# Side-chain replacements in a nanobody against a bacterial GTP-binding protein

The target is a GTP-binding protein from Pseudomonadota, or possibly one domain of it: MIEKHDLHHEFPEHYDRIHELKISNSHFAHLFEEYHSVNREILRIEEGVENTTDEYLEELKKKRLLLKDKLYGIITNT

The starting binder is a 124-residue nanobody: QVQLVESGGGSVQAGGSLRLSCAASGSISDLGAVAWFRQAPGKGREGVAVINLIKHYSDAVKGRFTISQDNAKNTLYLQMNSLKPEDTAMYYCAATKYFIGYSRLFRPDGYDYWGQGTQVTVSS

Modelled complex:
């Protein structure tokens, strides 16, 4: 099952680069895992598995976007 | 490795106020969550207040307690106002490096670092 907002799906043109960075760059690997964890929390809330406030969900989505931007910056810088 | 040391506990009459402090040996701004827990005699530890992306409070303390942090001093605070006898407990500072989902914010098993606790006693 492909998760909504999975990073490989968000950046399909960078598929191999993402795999490479997860292995070779510990900072990238940490950000990737943080992105994954935040995204799964958002999905659990949107699927109704967990309840939360609208404020917290908004903050999670802002965090996901911030992490995505940081990851993209690393993916695209050489 | 984070070491946590609480202070500021004591005895106070109902309706009174106390401010708890938690000094950390490392940067608290880099942590996934920081929290206050409490444990009354014969009961489990229960979450009181948490900072992660925003501040969260248990229903029992909402409107009366305020959690805050001072990143320059690596210190977490709990301002406790309008204290009640049922607030009597040992209060613990806790932290984790990792992201914690909403359902786990007030659960002790989500936190890796713990202080020794400071006693708060509220008399009628």
């Amino acid at each position: 099952m492909i998760e909504k907002h999975d990073l490989h799906h968000e950046f399909p043109e960078h598929y191999d680069r993402i795999h490479e960075l997860k292995i070779s760059n510990s900072h990238f690997a940490h950000l990737f895992e943080e992105y994954h964890s935040v995204n799964r929390e958002i999905l659990r809330i949107e699927e109704g598995v967990e309840n939360t406030t609208d404020e917290y969900l908004e903050e999670l989505k802002k965090k996901r976007l911030l992490l995505k931007d940081k990851l993209y910056g690393i993916i695209t810088n050489t | 490795q984070v070491q946590l040391v609480e202070s500021g506990g004591g005895s106070v009459q109902a309706g009174g106020s106390l401010r708890l402090s938690c000094a950390a040996s490392g940067s608290i701004s880099d942590l996934g969550a920081v929290a206050w827990f409490r444990q009354a005699p014969g009961k489990g530890r229960e979450g009181v207040a948490v900072i992660n992306l925003i501040k969260h409070y248990s229903d029992a303390v909402k409107g009366r307690f305020t959690i805050s942090q001072d990143n320059a001093k690596n210190t977490l605070y709990l301002q406790m106002n309008s204290l009640k006898p049922e607030d009597t407990a040992m209060y613990y500072c806790a932290a984790t490096k990792y992201f914690i989902g909403y359902s786990r914010l007030f659960r002790p098993d989500g936190y890796d670092y713990w202080g020794q606790g400071t006693q708060v006693t509220v008399s009628s």

The site is mostly helical and rich in glutamate. On the target, E34, S37, V38 and E41 line one stretch, E55, Y56, E59, L60 and K63 line another, and a loop including E50 to T53 runs between them. The nanobody, numbered sequentially rather than by an antibody scheme, approaches with CDR2 and CDR3. All structures and binding effects here are computed and have not been tested experimentally. Each design is compared with the parent sequence, the best one so far.

## 1. I54A

Per the model, binding weakens after I54A. In CDR2, I54 rests against the target's E55, Y56 and E59. Alanine probably offers too little surface to cover them, and the variant has no reliable docked structure. I54 stays.

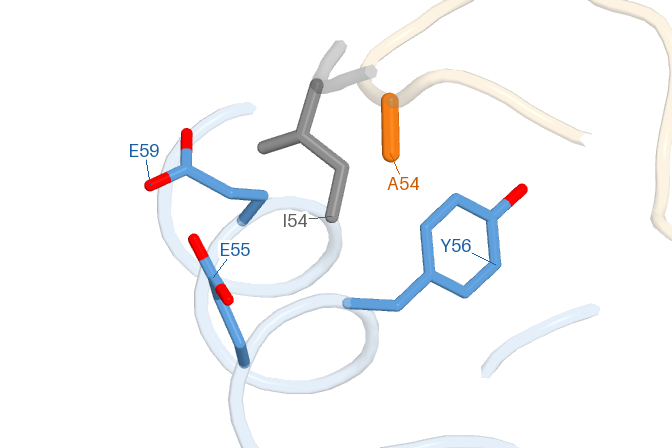
I54A beside target E55, Y56 and E59, with the old side chain gray, the new one orange and the target blue. Throughout, dashed lines are the polar contacts of just the one model drawn; the text follows the consensus of the predictions, so the two can differ.

## 2. I54L

I54L likely favors complex formation. Leucine meets the same target residues, E55, Y56 and E59, while the backbone of binder S103 gains a hydrogen bond to target E50. Moving the branch point outward may fit the tyrosine ring and glutamate methylenes better. This becomes the parent sequence.

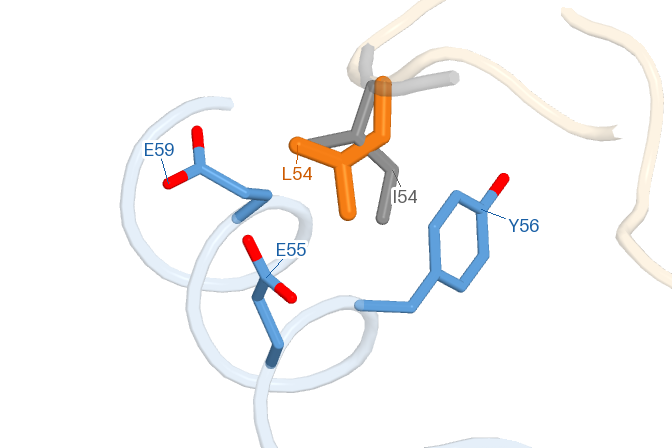
I54L with target E55, Y56 and E59.

## 3. F99Q/G101N/Y102T

F99Q/G101N/Y102T yields a much looser predicted binder. In the parent's CDR3, F99 lies on target S37, V38, E41 and L60, and G101 grazes E41. Y102 contacts N51, T52 and Y56 and hydrogen-bonds to E41 through its backbone. Losing both rings plausibly explains why the model cannot place this variant, which is dropped.

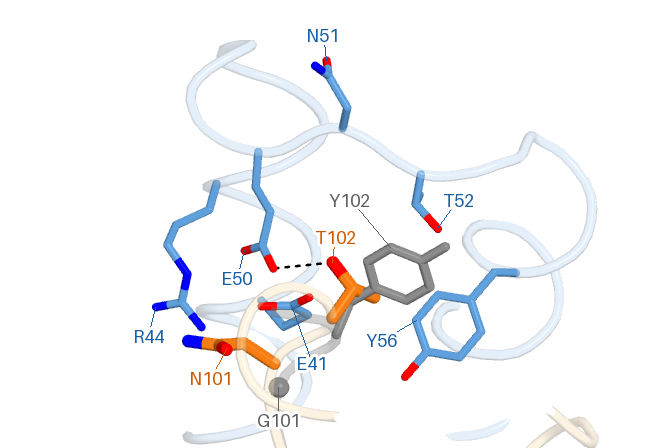
Y102T and G101N near target E41, R44, N51, T52 and Y56.

## 4. L53E/F99H

One would expect L53E/F99H to bind far more weakly than the parent. Binder L53 nestles among target Y56, E59, L60 and K63, so glutamate would bring a charge into nonpolar packing beside E59. Histidine keeps a ring at 99. With no dependable complex, the two effects cannot be separated, and neither is kept.

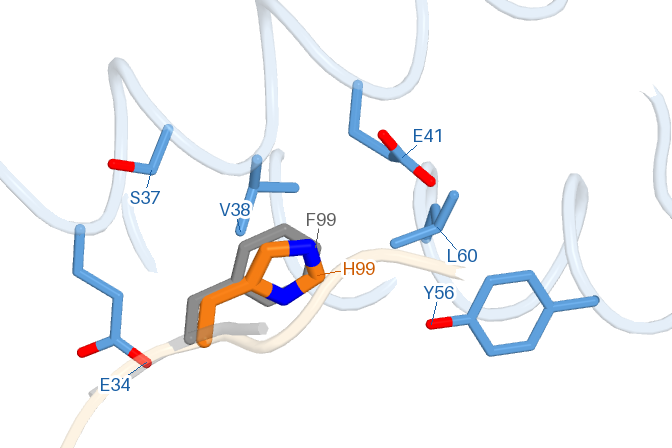
F99H, overlaid on the earlier pose, with target S37, V38, E41 and L60.

## 5. L54F/F99Y/S103T

L54F/F99Y/S103T is predicted to strongly disfavor binding. Each replacement enlarges a contact residue: L54 against the target's Y56 helix, F99 against V38 and L60, and S103, which hydrogen-bonds to E50. Crowding is plausible, but the docking is too uncertain to locate it. The parent stands.

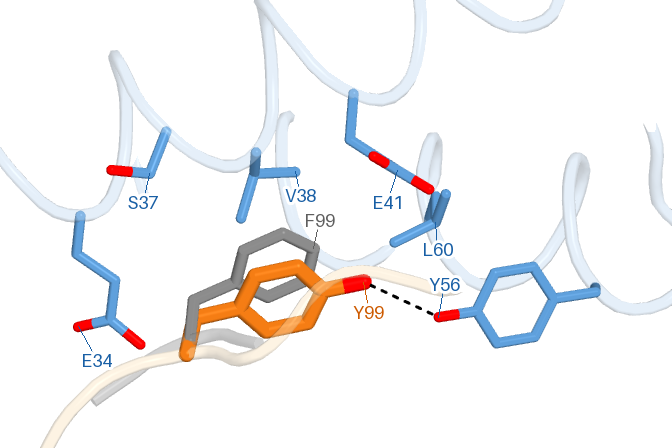
F99Y among target S37, V38, E41 and L60.

## 6. L54I/I100S

Computationally, L54I/I100S binds less well than the parent, and no clear arrangement emerges. Restoring isoleucine against target E55, Y56 and E59 undoes the earlier gain, which could be explanation enough. Binder I100 only brushes Y56, and serine's own effect is unknown. L54 and I100 remain.

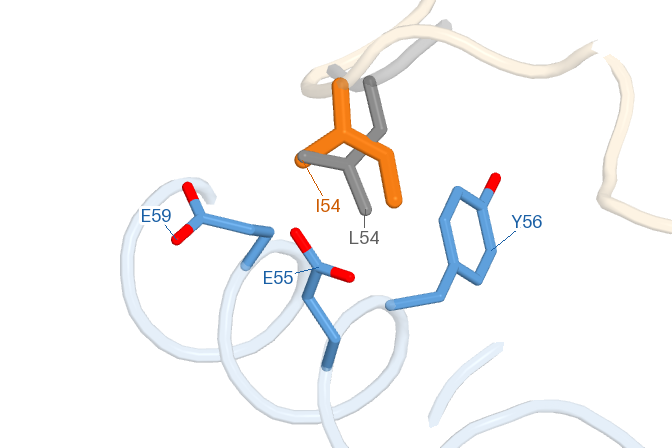
L54I against target E55, Y56 and E59.

## 7. L54Y/H56M

In the model, binding falls after L54Y/H56M. Binder L54 and H56 both lean on target Y56. A bulky ring at 54 and a flexible chain at 56 may spoil that shared fit, although no trustworthy structure shows how. Both are discarded.

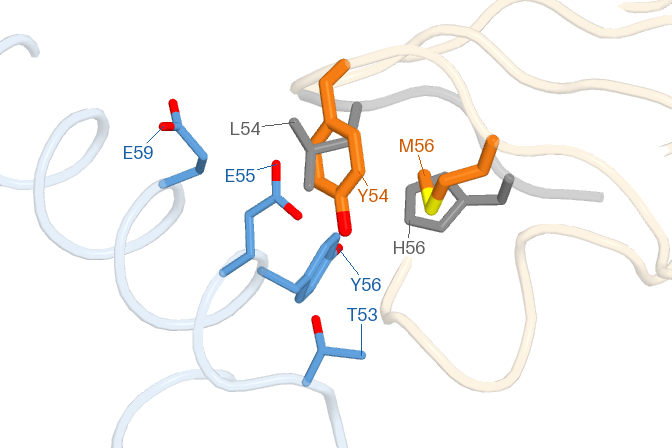
L54Y and H56M around target E55, Y56 and E59.

## 8. L54F/K97L

L54F/K97L likely hinders complex formation severely, and its orientation is unresolved. Binder K97 makes only glancing contact with target H30, but leucine also removes a positive charge near an acidic surface. Phenylalanine again replaces a well-seated leucine, suggesting without proving that rings suit 54 poorly. The parent is unchanged.

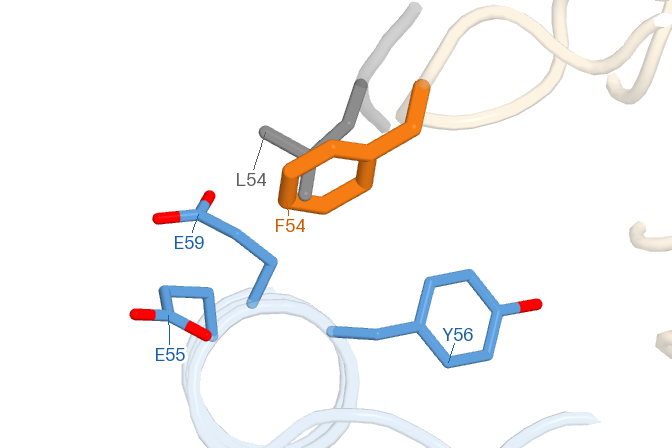
L54F beside target E55, Y56 and E59.

## 9. L53E/Y102R/S103T

L53E/Y102R/S103T gives a far looser binder in the prediction, without a settled binding mode. It alters the leucine beside target L60, the ring against T52 and Y56, and the serine bonded to E50. Charging two packing positions may be costly, but blame cannot be apportioned. None carries forward.

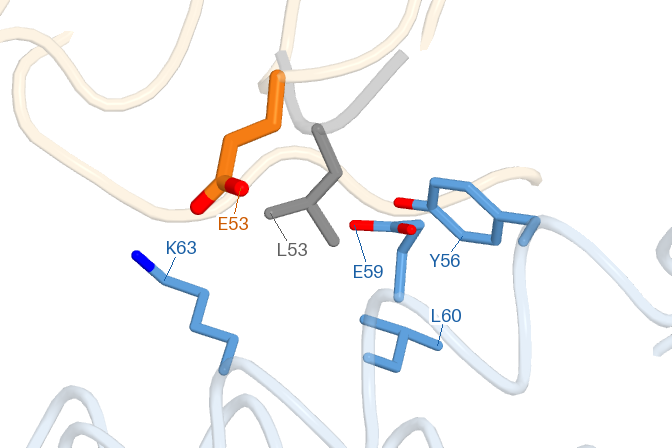
L53E, superimposed on the earlier pose, with target Y56, E59, L60 and K63.

## 10. F99V/I100L/Y102D

The F99V/I100L/Y102D variant is expected to bind much more weakly and cannot be positioned reliably. Valine has less reach than F99 toward target V38 and L60, and aspartate replaces the Y102 ring with a negative charge near E41. Either seems likelier to matter than the conservative change at peripheral I100. The design is set aside.

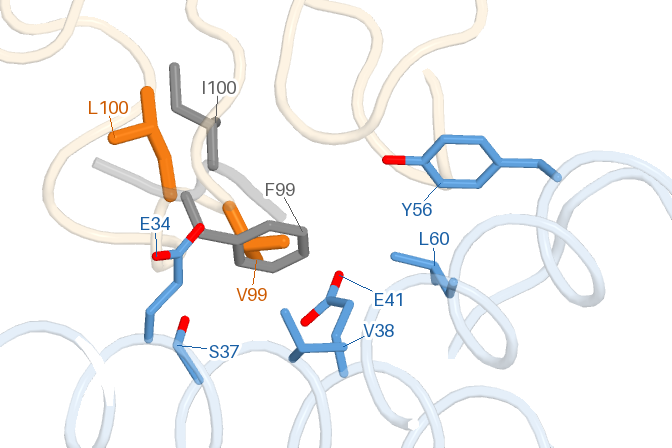
F99V and I100L near target V38, E41, Y56 and L60.

## 11. N52I/F99S/Y102V

N52I/F99S/Y102V sharply disfavors modeled binding. Isoleucine cannot reproduce the hydrogen bond from binder N52 to target Y56, and the rings at 99 and 102 again give way to small side chains. Lost packing is a reasonable guess, though there is no convincing complex to inspect. The parent is retained.

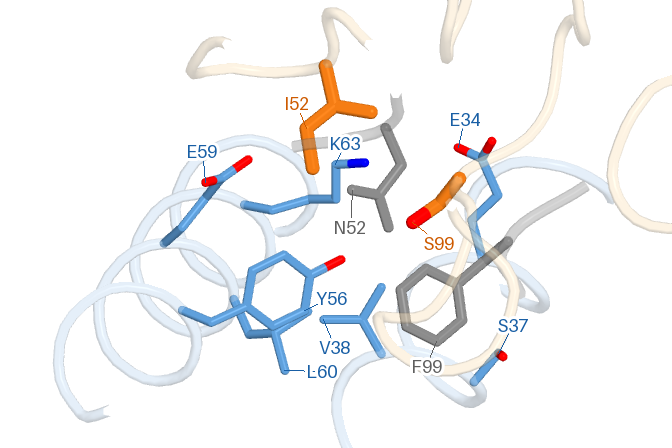
F99S and N52I with target S37, V38, Y56 and L60.

## 12. Y102R

Computationally, Y102R compares unfavorably with the parent, and its placement is uncertain. Arginine might seem suited to the nearby target glutamates, but Y102 bonds to E41 through its backbone and uses its ring against N51, T52 and Y56. This single replacement suggests that ring packing matters more here than added charge. Y102 stays.

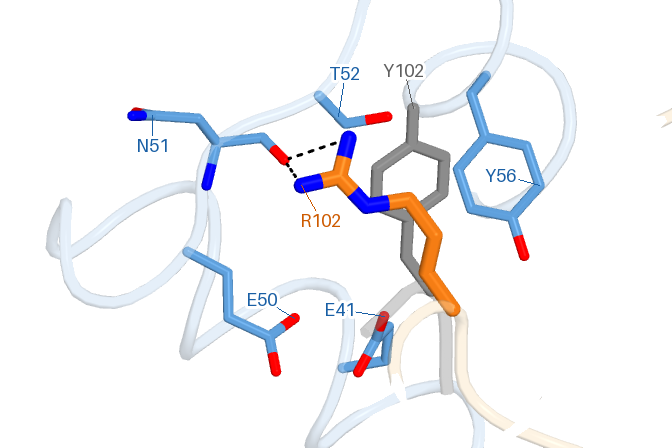
Y102R near target E41, E50, N51, T52 and Y56.

## 13. F99H/G101Y

Per the model, binding rises sharply after F99H/G101Y. H99 keeps phenylalanine's contact with target S37 and V38, gives up L60, and hydrogen-bonds to E41 and, through its backbone, to E34. Y101 lies against E41 and R44, where glycine offered almost nothing. The backbone bond from binder S103 to E50 is lost.

A polar ring and added surface both make sense on this charged helix, though their contributions are not isolated. The setback in design 4 may therefore reflect L53E, or histidine's need for Y101. This is the new parent sequence.

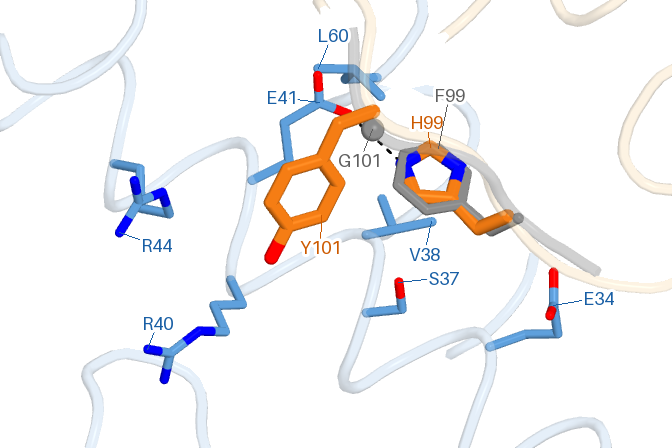
F99H and G101Y along target E34, S37, V38, E41 and R44.

## 14. G32R/N52S/S58A

G32R/N52S/S58A likely promotes complex formation. In CDR1, where glycine had no lasting contact, R32 lies along target E34 and forms a salt bridge with it, despite approaching the positive K63. S52 only skims Y56, giving up asparagine's hydrogen bond, and position 58 still has no stable contact. Binder H99 loses its backbone bond to E34. The salt bridge is the most evident source of the gain, but the three are untested separately. All enter the parent sequence.

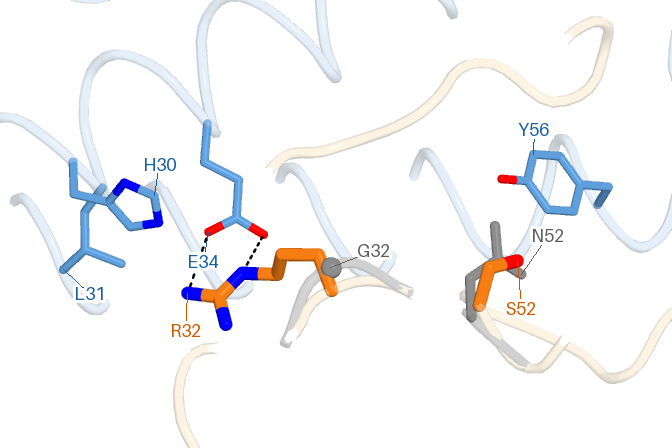
G32R and N52S with target H30, E34 and Y56.

## 15. Y102F

Y102F yields a predicted binder about equivalent to the parent. Phenylalanine preserves the backbone hydrogen bond to target E41 and the packing against T52 and Y56, so the hydroxyl appears dispensable. With nothing gained, tyrosine stays.

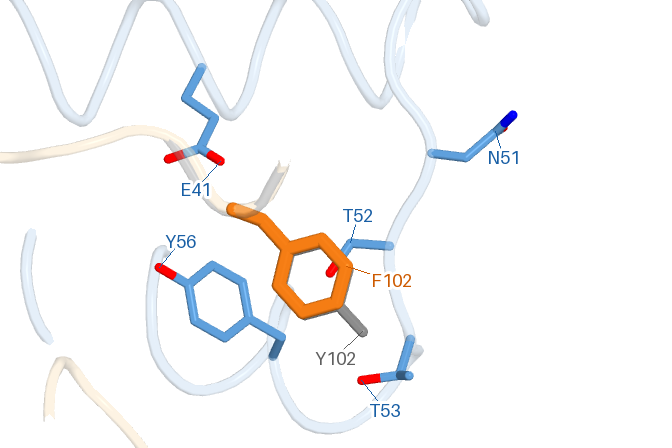
Y102F beside target E41, T52 and Y56.

## 16. P108L

One would expect P108L to bind about as tightly as the parent. Neither proline nor leucine at this CDR3 position engages the target consistently, which fits the neutral result. Proline is kept.

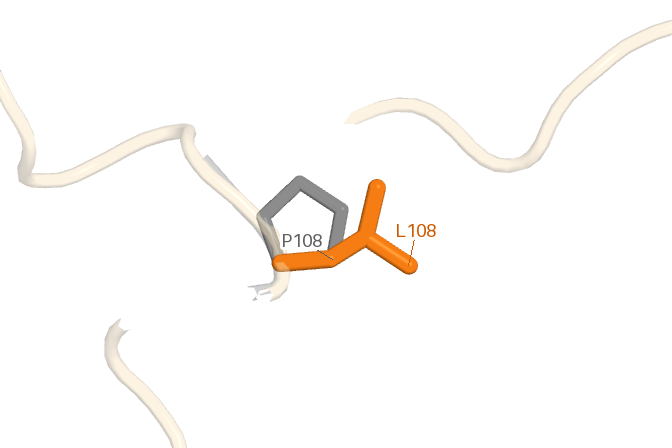
P108L, with no target residue near enough to draw.

## 17. L53M/Y102I

L53M/Y102I is computed to greatly disfavor binding, with no credible docked structure. Methionine replaces the leucine among target Y56, E59, L60 and K63, and isoleucine replaces the ring on T52 and Y56. Both are hydrophobic, so shape probably matters at one or both positions. Neither is adopted.

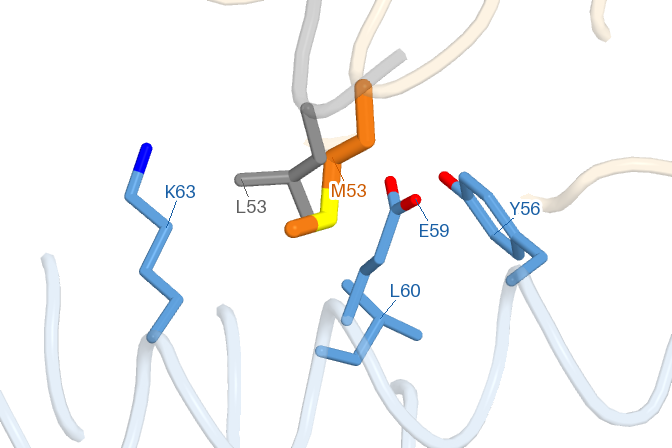
L53M among target Y56, E59, L60 and K63.

## What the target wants

The best sequence is design 14, which carries G32R/N52S/I54L/S58A/F99H/G101Y and is predicted to bind far better than the start, with a confidently modeled interface: QVQLVESGGGSVQAGGSLRLSCAASGSISDLRAVAWFRQAPGKGREGVAVISLLKHYADAVKGRFTISQDNAKNTLYLQMNSLKPEDTAMYYCAATKYHIYYSRLFRPDGYDYWGQGTQVTVSS

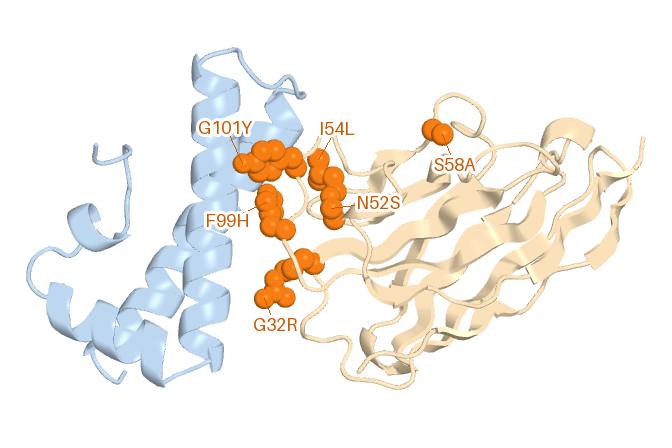
The final complex, with the target pale blue, the binder pale orange and side chains that differ from the start as orange spheres.

Around target Y56, the predictions favor close packing from binder L53, L54 and H56, and an aromatic ring at 102, either tyrosine or phenylalanine. Leucine at 54 outperforms isoleucine, which outperforms alanine.

Along the target's other helix, they favor rings and well-placed polar partners: H99 on S37 and V38 with a hydrogen bond to E41, Y101 on E41 and R44, and R32 paired with E34. These arrive in combinations, so their individual worth is inferred. Binder K97 and Y98 at target H30, and S103 at E50, complete the interface.

The clearest things to avoid are alanine at 54 and arginine at 102. With less certainty, because they appear only alongside other replacements, the predictions also discourage rings at 54, replacing L53, and nonaromatic residues at 99 or 102. Even on this acidic surface, positive charge seems useful where it reaches a carboxylate without displacing a packed ring.